# Substitutions in a minibinder against an Alistipes PepSY-like protein

The target is a PepSY-like domain-containing protein from Alistipes, and the binder is a 94-residue minibinder. Every structure and every effect on binding described here is a computational prediction, with nothing measured.

Target sequence: MKKLLFILLSMMSVSAALRAGNEIRTTDPQKLPATAREFIATHFPDTRIALIKIDREGGRTDSYDVLLENGSDLEFDRRGQWTEIDAERTTVPQSIIPLRIADYLKRNYPDRPVVKIDRDRRGYGIELSDGTDLEFNVRGDFLRIDY

Starting design: NKYKQILRLLKKEFREEFKKPHETEEELIEYMEELFEKILPKAREYRKEYGLTEPWVMQMNVFYEDENGERRVANFYPAEGLTEEQLEEFERQQ

Predicted starting complex, target first:
Amino acid sequence: MKKLLFILLSMMSVSAALRAGNEIRTTDPQKLPATAREFIATHFPDTRIALIKIDREGGRTDSYDVLLENGSDLEFDRRGQWTEIDAERTTVPQSIIPLRIADYLKRNYPDRPVVKIDRDRRGYGIELSDGTDLEFNVRGDFLRIDY
Amino acid sequence: NKYKQILRLLKKEFREEFKKPHETEEELIEYMEELFEKILPKAREYRKEYGLTEPWVMQMNVFYEDENGERRVANFYPAEGLTEEQLEEFERQQ
Repeated sequence: MKKLLFILLSMMSVSAALRAGNEIRTTDPQKLPATAREFIATHFPDTRIALIKIDREGGRTDSYDVLLENGSDLEFDRRGQWTEIDAERTTVPQSIIPLRIADYLKRNYPDRPVVKIDRDRRGYGIELSDGTDLEFNVRGDFLRIDY
Repeated sequence: NKYKQILRLLKKEFREEFKKPHETEEELIEYMEELFEKILPKAREYRKEYGLTEPWVMQMNVFYEDENGERRVANFYPAEGLTEEQLEEFERQQ
């Protein structure tokens, strides 16, 4: 065996699983919004797309999951804006982490790489390599440790 | 979406196990089979905690390159509470 590429873990009700057509699997990068393709090219230049999952709701695209050959699992909304980066077996590229958050982590959690970052309307979630979960607001100010 | 939430918990709990390197295809498959058997009880615990009682499926797909550089996938499937007809239909869709 030369290398492990990635692991896909899936969990759902049987009724959802039997509703074929709510998830499309493809390897064609042109099925992604241009913004998502550009994001991947910018921040993940040393790996390739291994699988794209397109989640559909009511005949419309709801989100995209992109699995990279380095094991990273990226989630984008229907407009191609990233919502979650889970590095799985590596670390989140520093170029993705907002500067104010990166500065906070350098001061308060030195030598603890980020393994997951997510964002929504309220702000950012950060998971460190030791399993610590931190929350920040949209401006990058620290809010709390999430137990 | 409760299943998505459970998956996030499971990925976090088993992060180190997913990082483990393997020398051979046989070692990878055996390790992942054993790992999946450890994940299932945790998944059942979370389903109970979240009040999920309907038939469900969980699968793990392991993508790798073999000794010849060929891309392979190893598939691990459990399903609980399925009729034989439902299981056959699920397997047909994979």

The binder's first strand pairs, backbone to backbone, with the target's largely hydrophobic N-terminal segment, while its side chains cover target Ile7, Leu9 and Met11. The binder's first helix lies against the same segment and also presents Lys4, Arg8, Lys11, Lys12 and Arg15 to an acidic face of the target. Each mutant is compared with the parent sequence, the best design up to that point.

## 1. Y3V

After Y3V, the binder is predicted to lose affinity relative to the parent sequence. Binder Tyr3, early in the first helix, rests against target Met11, Met12 and Ser13, whereas the mutant has no reliable placement. Valine is probably too short to cover this stretch.

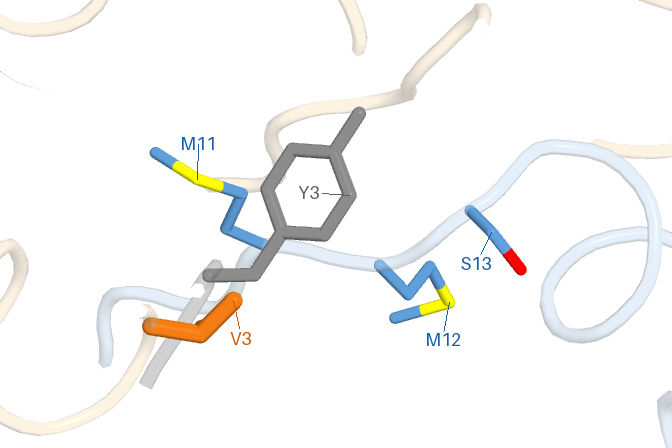
Y3V, with the old side chain in gray, the new one in orange, and target Met11, Met12 and Ser13 in blue. These views use one predicted model apiece and draw its polar contacts as dashes; the text goes by what most predictions agree on, which may be fewer bonds.

## 2. K12H

Under K12H, predicted affinity goes down. Binder Lys12 lies against target Glu127 and Gly131, hydrogen-bonds to the Gly131 backbone and forms a salt bridge with Asp133. The mutant cannot be positioned with confidence. Histidine, shorter and mostly neutral, is likely a poor partner for this acidic patch.

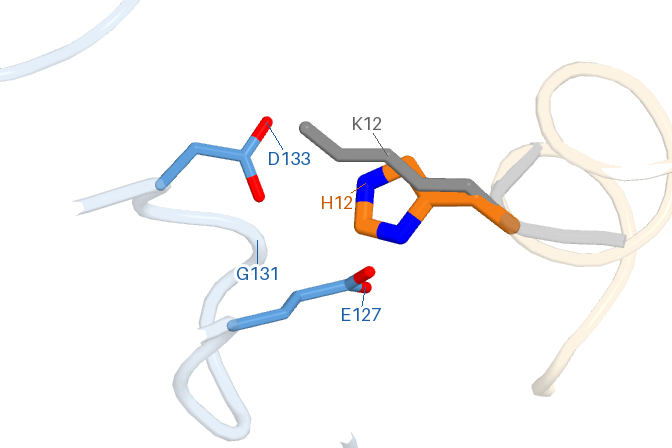
K12H laid onto the parent's pose, beside target Glu127, Gly131 and Asp133.

## 3. R15M

The R15M mutant is computed to perform worse than the parent sequence. Binder Arg15 forms salt bridges with target Asp86 and Glu127 and leans on Val115. Methionine keeps a long side chain but has no charge, which suggests that the salt bridges matter, although the mutant's pose is too uncertain to inspect.

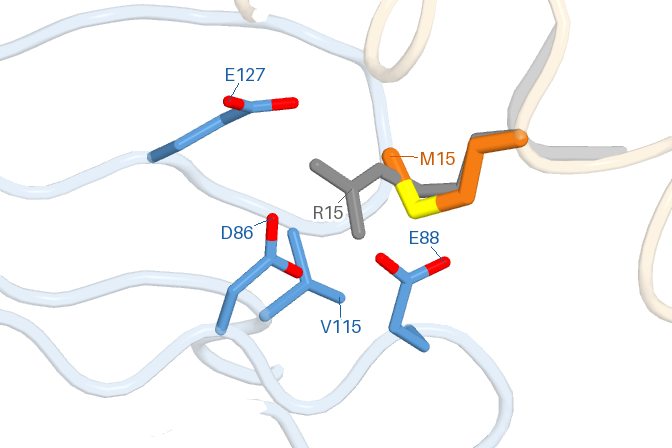
R15M overlaid on the parent's pose, with target Asp86, Glu88, Val115 and Glu127.

## 4. L7I/F18R/G69D

After L7I/F18R/G69D, the binder shows a predicted gain in affinity over the parent sequence. In the first helix, binder Ile7 keeps the leucine's contacts with target Leu9, Ser10 and Met11. Binder Arg18 still touches target Ile7, as the phenylalanine does, and adds a salt bridge to target Glu88, whose backbone now accepts a hydrogen bond from binder Arg15. In the second strand, binder Gly69 grazes target Lys2, while Asp69 has no lasting contact.

Arg18 plausibly helps by combining packing with a complementary charge, but no mutant separates these substitutions. All three are carried forward.

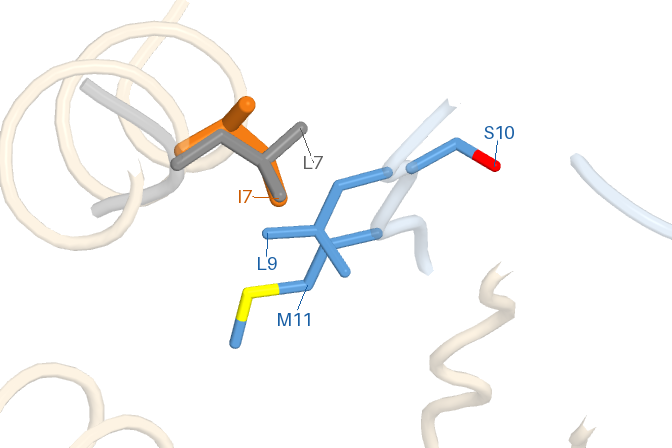
L7I beside target Leu9, Ser10 and Met11.

## 5. E54R/R71Y/E89L

Under E54R/R71Y/E89L, modelled affinity falls. Binder loop residue Glu54 touches target Ser13, but Arg54 finds no steady partner. In the second strand, binder Tyr71 stays on target Leu5 but lacks the arginine's salt bridge to target Glu69. Binder Leu89, in the third helix, keeps the contact with target Leu18.

Elsewhere, binder Val57 gains contact with target Val14, and binder Arg15 loses its hydrogen bond to target Glu88. The missing salt bridge may contribute, but its share is unknown.

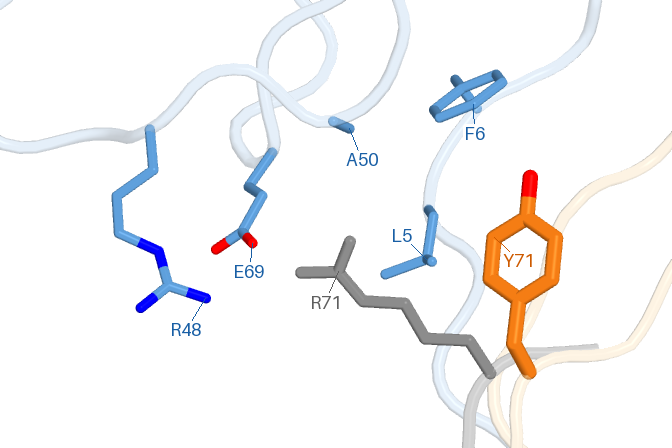
R71Y among target Leu5, Phe6, Arg48, Ala50 and Glu69.

## 6. K12R/V62G/D66E

The K12R/V62G/D66E mutant is predicted to bind far worse than the parent sequence. In the parent, binder Lys12 pairs with target Asp133, binder Val62 covers target Ile7, and binder Asp66 brushes target Lys2. No dependable pose emerges for the mutant. Glycine removes a hydrophobic side chain and may loosen the pairing strand, though the two conservative substitutions could also carry a cost.

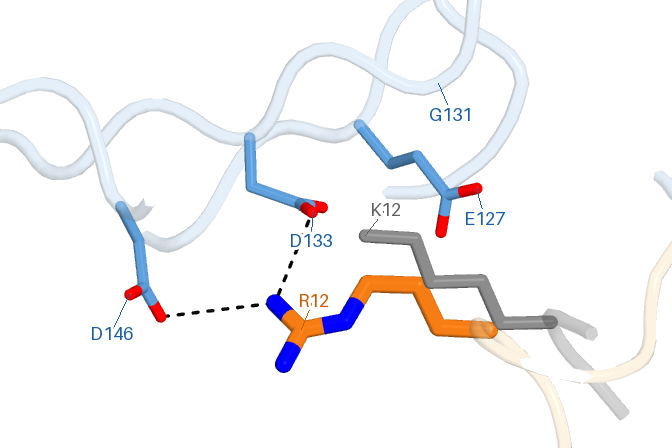
K12R near target Glu127, Gly131, Asp133 and Asp146.

## 7. Y3L

After Y3L, the binder is expected to have less affinity than the parent sequence. Leucine still meets target Met11 and Met12 but no longer reaches Ser13. Binder Gln59 gains a hydrogen bond to target Arg25, while binder Lys11 loses its salt bridge to target Glu88 and binder Lys19 leaves target Arg89. With valine also falling short, this position seems to prefer tyrosine's longer, aromatic side chain.

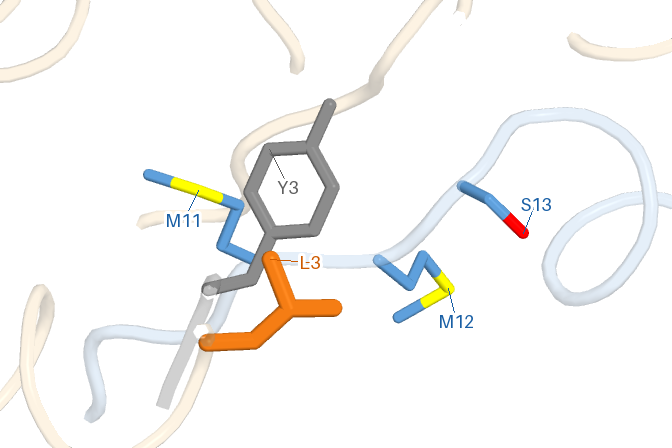
Y3L beside target Met11, Met12 and Ser13.

## 8. K12P

Under K12P, computed affinity drops sharply. The mutant has no trustworthy pose to compare with lysine's hold on target Glu127, Gly131 and Asp133. Proline removes the charge and cannot donate a helical backbone hydrogen bond, so it probably also distorts the binder's first helix.

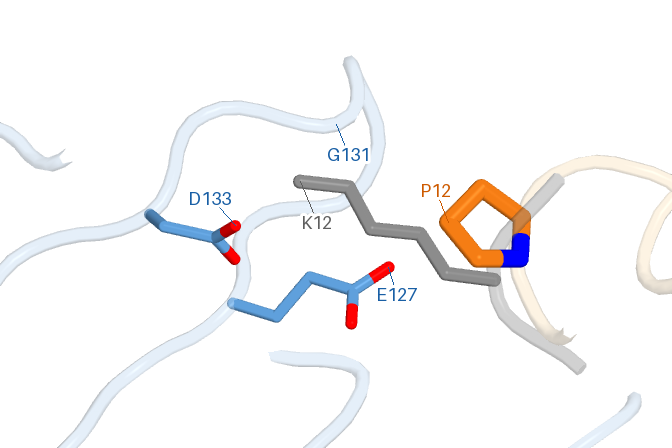
K12P laid onto the parent's pose, with target Glu127, Gly131 and Asp133.

## 9. K19T/R47E/E54Q

The K19T/R47E/E54Q mutant performs far worse than the parent sequence in the prediction. Binder Thr19 retains the contact with target Arg89. In the second helix, binder Glu47 gives up the arginine's packing against target Met11, and binder Gln54 only skims target Ser13 and Ser15.

Binder Lys11 gains contact with target Leu9, but binder Arg8, Arg15 and Glu25 lose theirs with target Glu75, Val115 and Lys2, respectively. A less positive binder may suit the acidic face poorly, though no single substitution can be blamed.

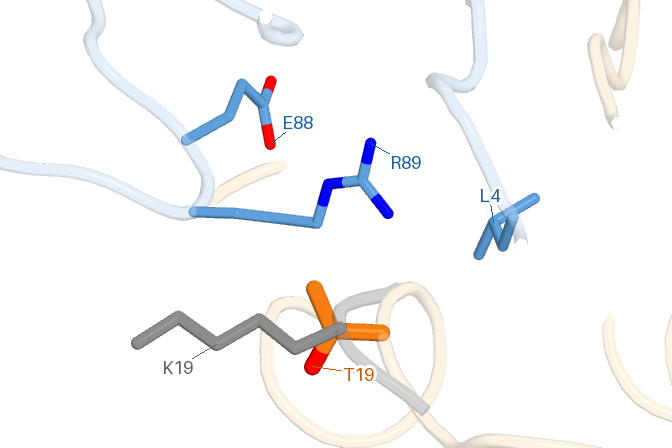
K19T with target Leu4, Glu88 and Arg89.

## 10. R71I

After R71I, the binder shows a computed loss in affinity. Isoleucine keeps the contact with target Leu5 and removes a like-charge approach to target Arg48, but forfeits the salt bridge to target Glu69. Binder Glu25 gains a salt bridge to target Lys2 and binder Met32 meets target Leu4, while binder Arg15 slips off target Val115. Pairing with Glu69 appears to be worth more than relief from the nearby positive charge.

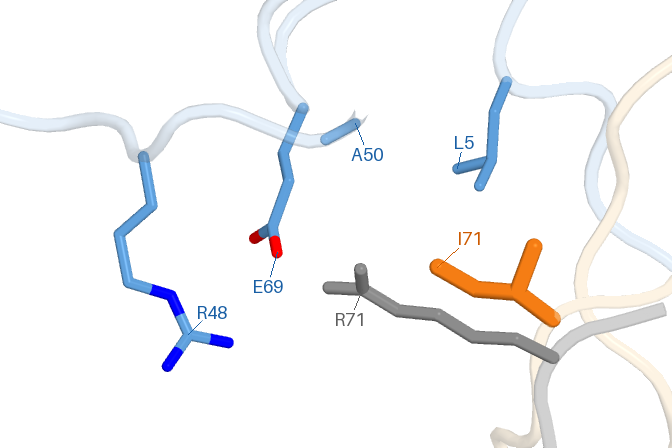
R71I among target Leu5, Arg48, Ala50 and Glu69.

## 11. K12S

Under K12S, predicted affinity declines. Serine hydrogen-bonds to target Glu127 but lacks lysine's links to Gly131 and Asp133. Binder Lys4 picks up target Ser63 and Asp65, and binder Arg8 is no longer near target Lys116. However, target Glu88 loses its salt bridge with binder Lys11 and its hydrogen bond from binder Arg15. Alongside histidine and proline, serine suggests that binder position 12 needs both reach and positive charge.

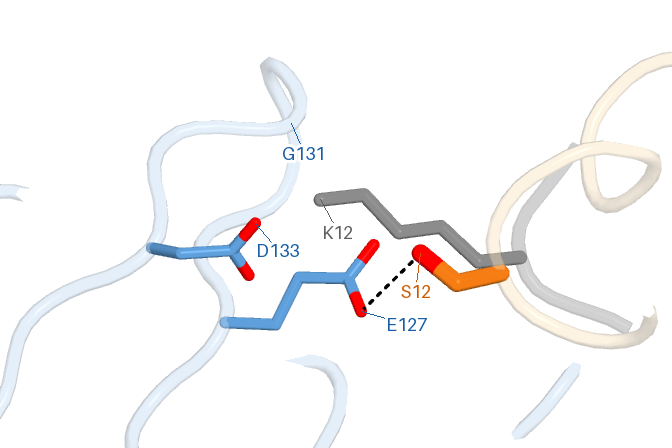
K12S beside target Glu127, Gly131 and Asp133.

## 12. N61K

The N61K mutant is modelled as binding far worse than the parent sequence. Binder Lys61, in the pairing strand, keeps the backbone hydrogen bonding to target Leu8 and adds packing against it, and binder Gln86 gains contact with target Leu18. The lysine also brings a positive charge close to target Arg25, and this repulsion probably outweighs the added packing.

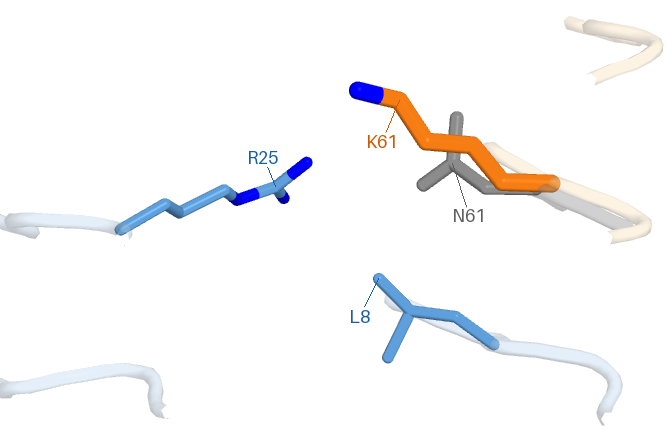
N61K with target Leu8 and Arg25.

## 13. H22Q/E67D/R71L

After H22Q/E67D/R71L, a large loss in affinity is predicted. The binder's loop positions stay peripheral: Gln22 grazes target Met1 as well as Lys2, and Asp67 comes just within reach of target Lys2. Binder Leu71 loses the salt bridge to target Glu69 and most of the contact with Leu5.

Binder Met32 gains target Leu4, while binder Arg15 loses target Val115 and the Glu88 backbone. The result fits the other replacements of binder Arg71, although the loop substitutions may add to the cost.

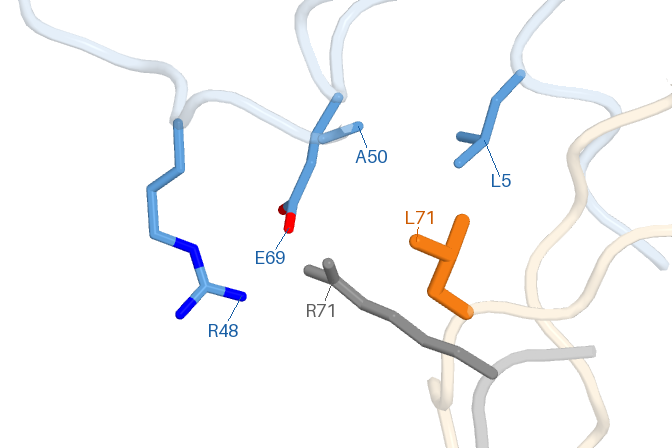
R71L among target Leu5, Arg48, Ala50 and Glu69.

## 14. F36V/Y64H/E67D

Under F36V/Y64H/E67D, expected affinity falls steeply. In the parent, binder Phe36 lightly touches target Leu9, binder Tyr64 rests on target Lys2, and binder Glu67 has no persistent contact. The mutant's placement is unresolved, so its contacts offer no explanation. Shrinking aromatic residues in the second helix and first strand might weaken the binder's own fold.

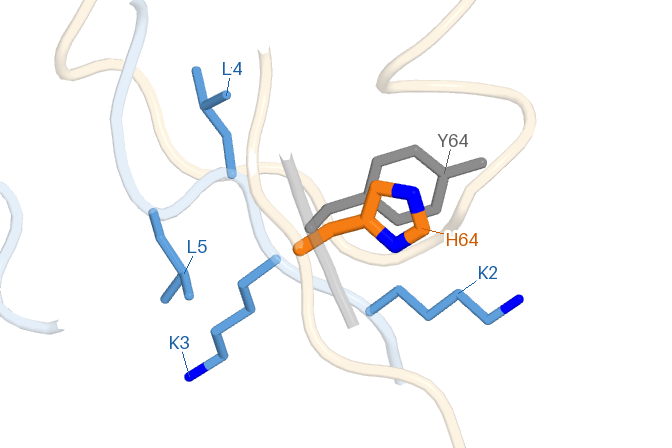
Y64H beside target Lys2, Lys3, Leu4 and Leu5.

## 15. M58F

The M58F mutant is predicted to bind better than the parent sequence. Binder Met58, in the pairing strand, contacts target Leu9, whereas Phe58 spans Leu9 and Met11. Binder Arg47 gives up target Met11, and binder Gln93 gives up target Leu18. The broad, rigid ring likely covers this hydrophobic side of the target strand more fully. M58F is carried forward.

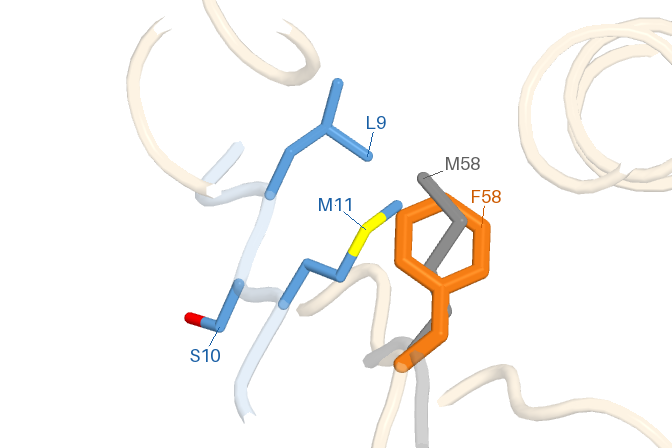
M58F with target Leu9, Ser10 and Met11.

## 16. L87F

After L87F, the binder is computed to lose affinity relative to the parent sequence. Neither leucine nor phenylalanine at this position in the third helix makes sustained contact with the target, so the contacts do not explain the loss.

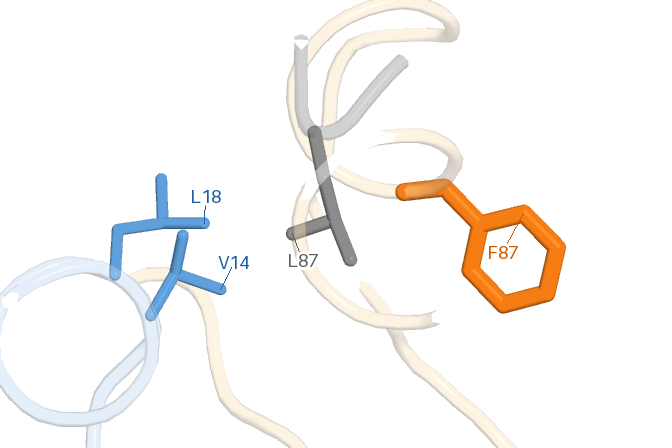
L87F with target Val14 and Leu18.

## The best design and what the target favors

The best design carries L7I/F18R/M58F/G69D. It is predicted to bind far better than the starting design, and its interface is modelled with confidence.

Final sequence: NKYKQIIRLLKKEFREERKKPHETEEELIEYMEELFEKILPKAREYRKEYGLTEPWVFQMNVFYEDENDERRVANFYPAEGLTEEQLEEFERQQ

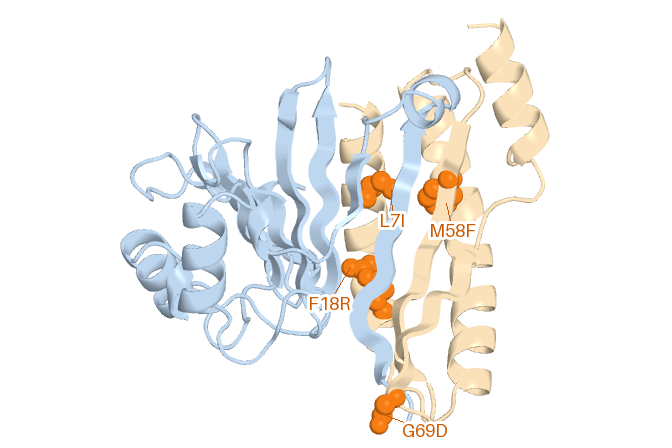
The final complex, with the target in pale blue, the binder in pale orange and the side chains that differ from the start as orange spheres.

The predictions favor a binder strand that pairs with the target's N-terminal segment and covers target Ile7, Leu9 and Met11 with hydrophobic side chains, here Trp56, Phe58, Met60 and Val62. Aromatic residues do well near target Met11: phenylalanine is preferred to methionine at binder position 58, and tyrosine to valine or leucine at position 3.

They also favor long, positive side chains facing the target's carboxylates. Single substitutions support binder Lys12, Arg15 and Arg71, while Arg18 has support only as part of a combined change. The predictions argue against replacing binder Lys12, Arg15 or Arg71 with neutral residues, putting proline within the first helix, or placing a positive charge at binder position 61, beside target Arg25.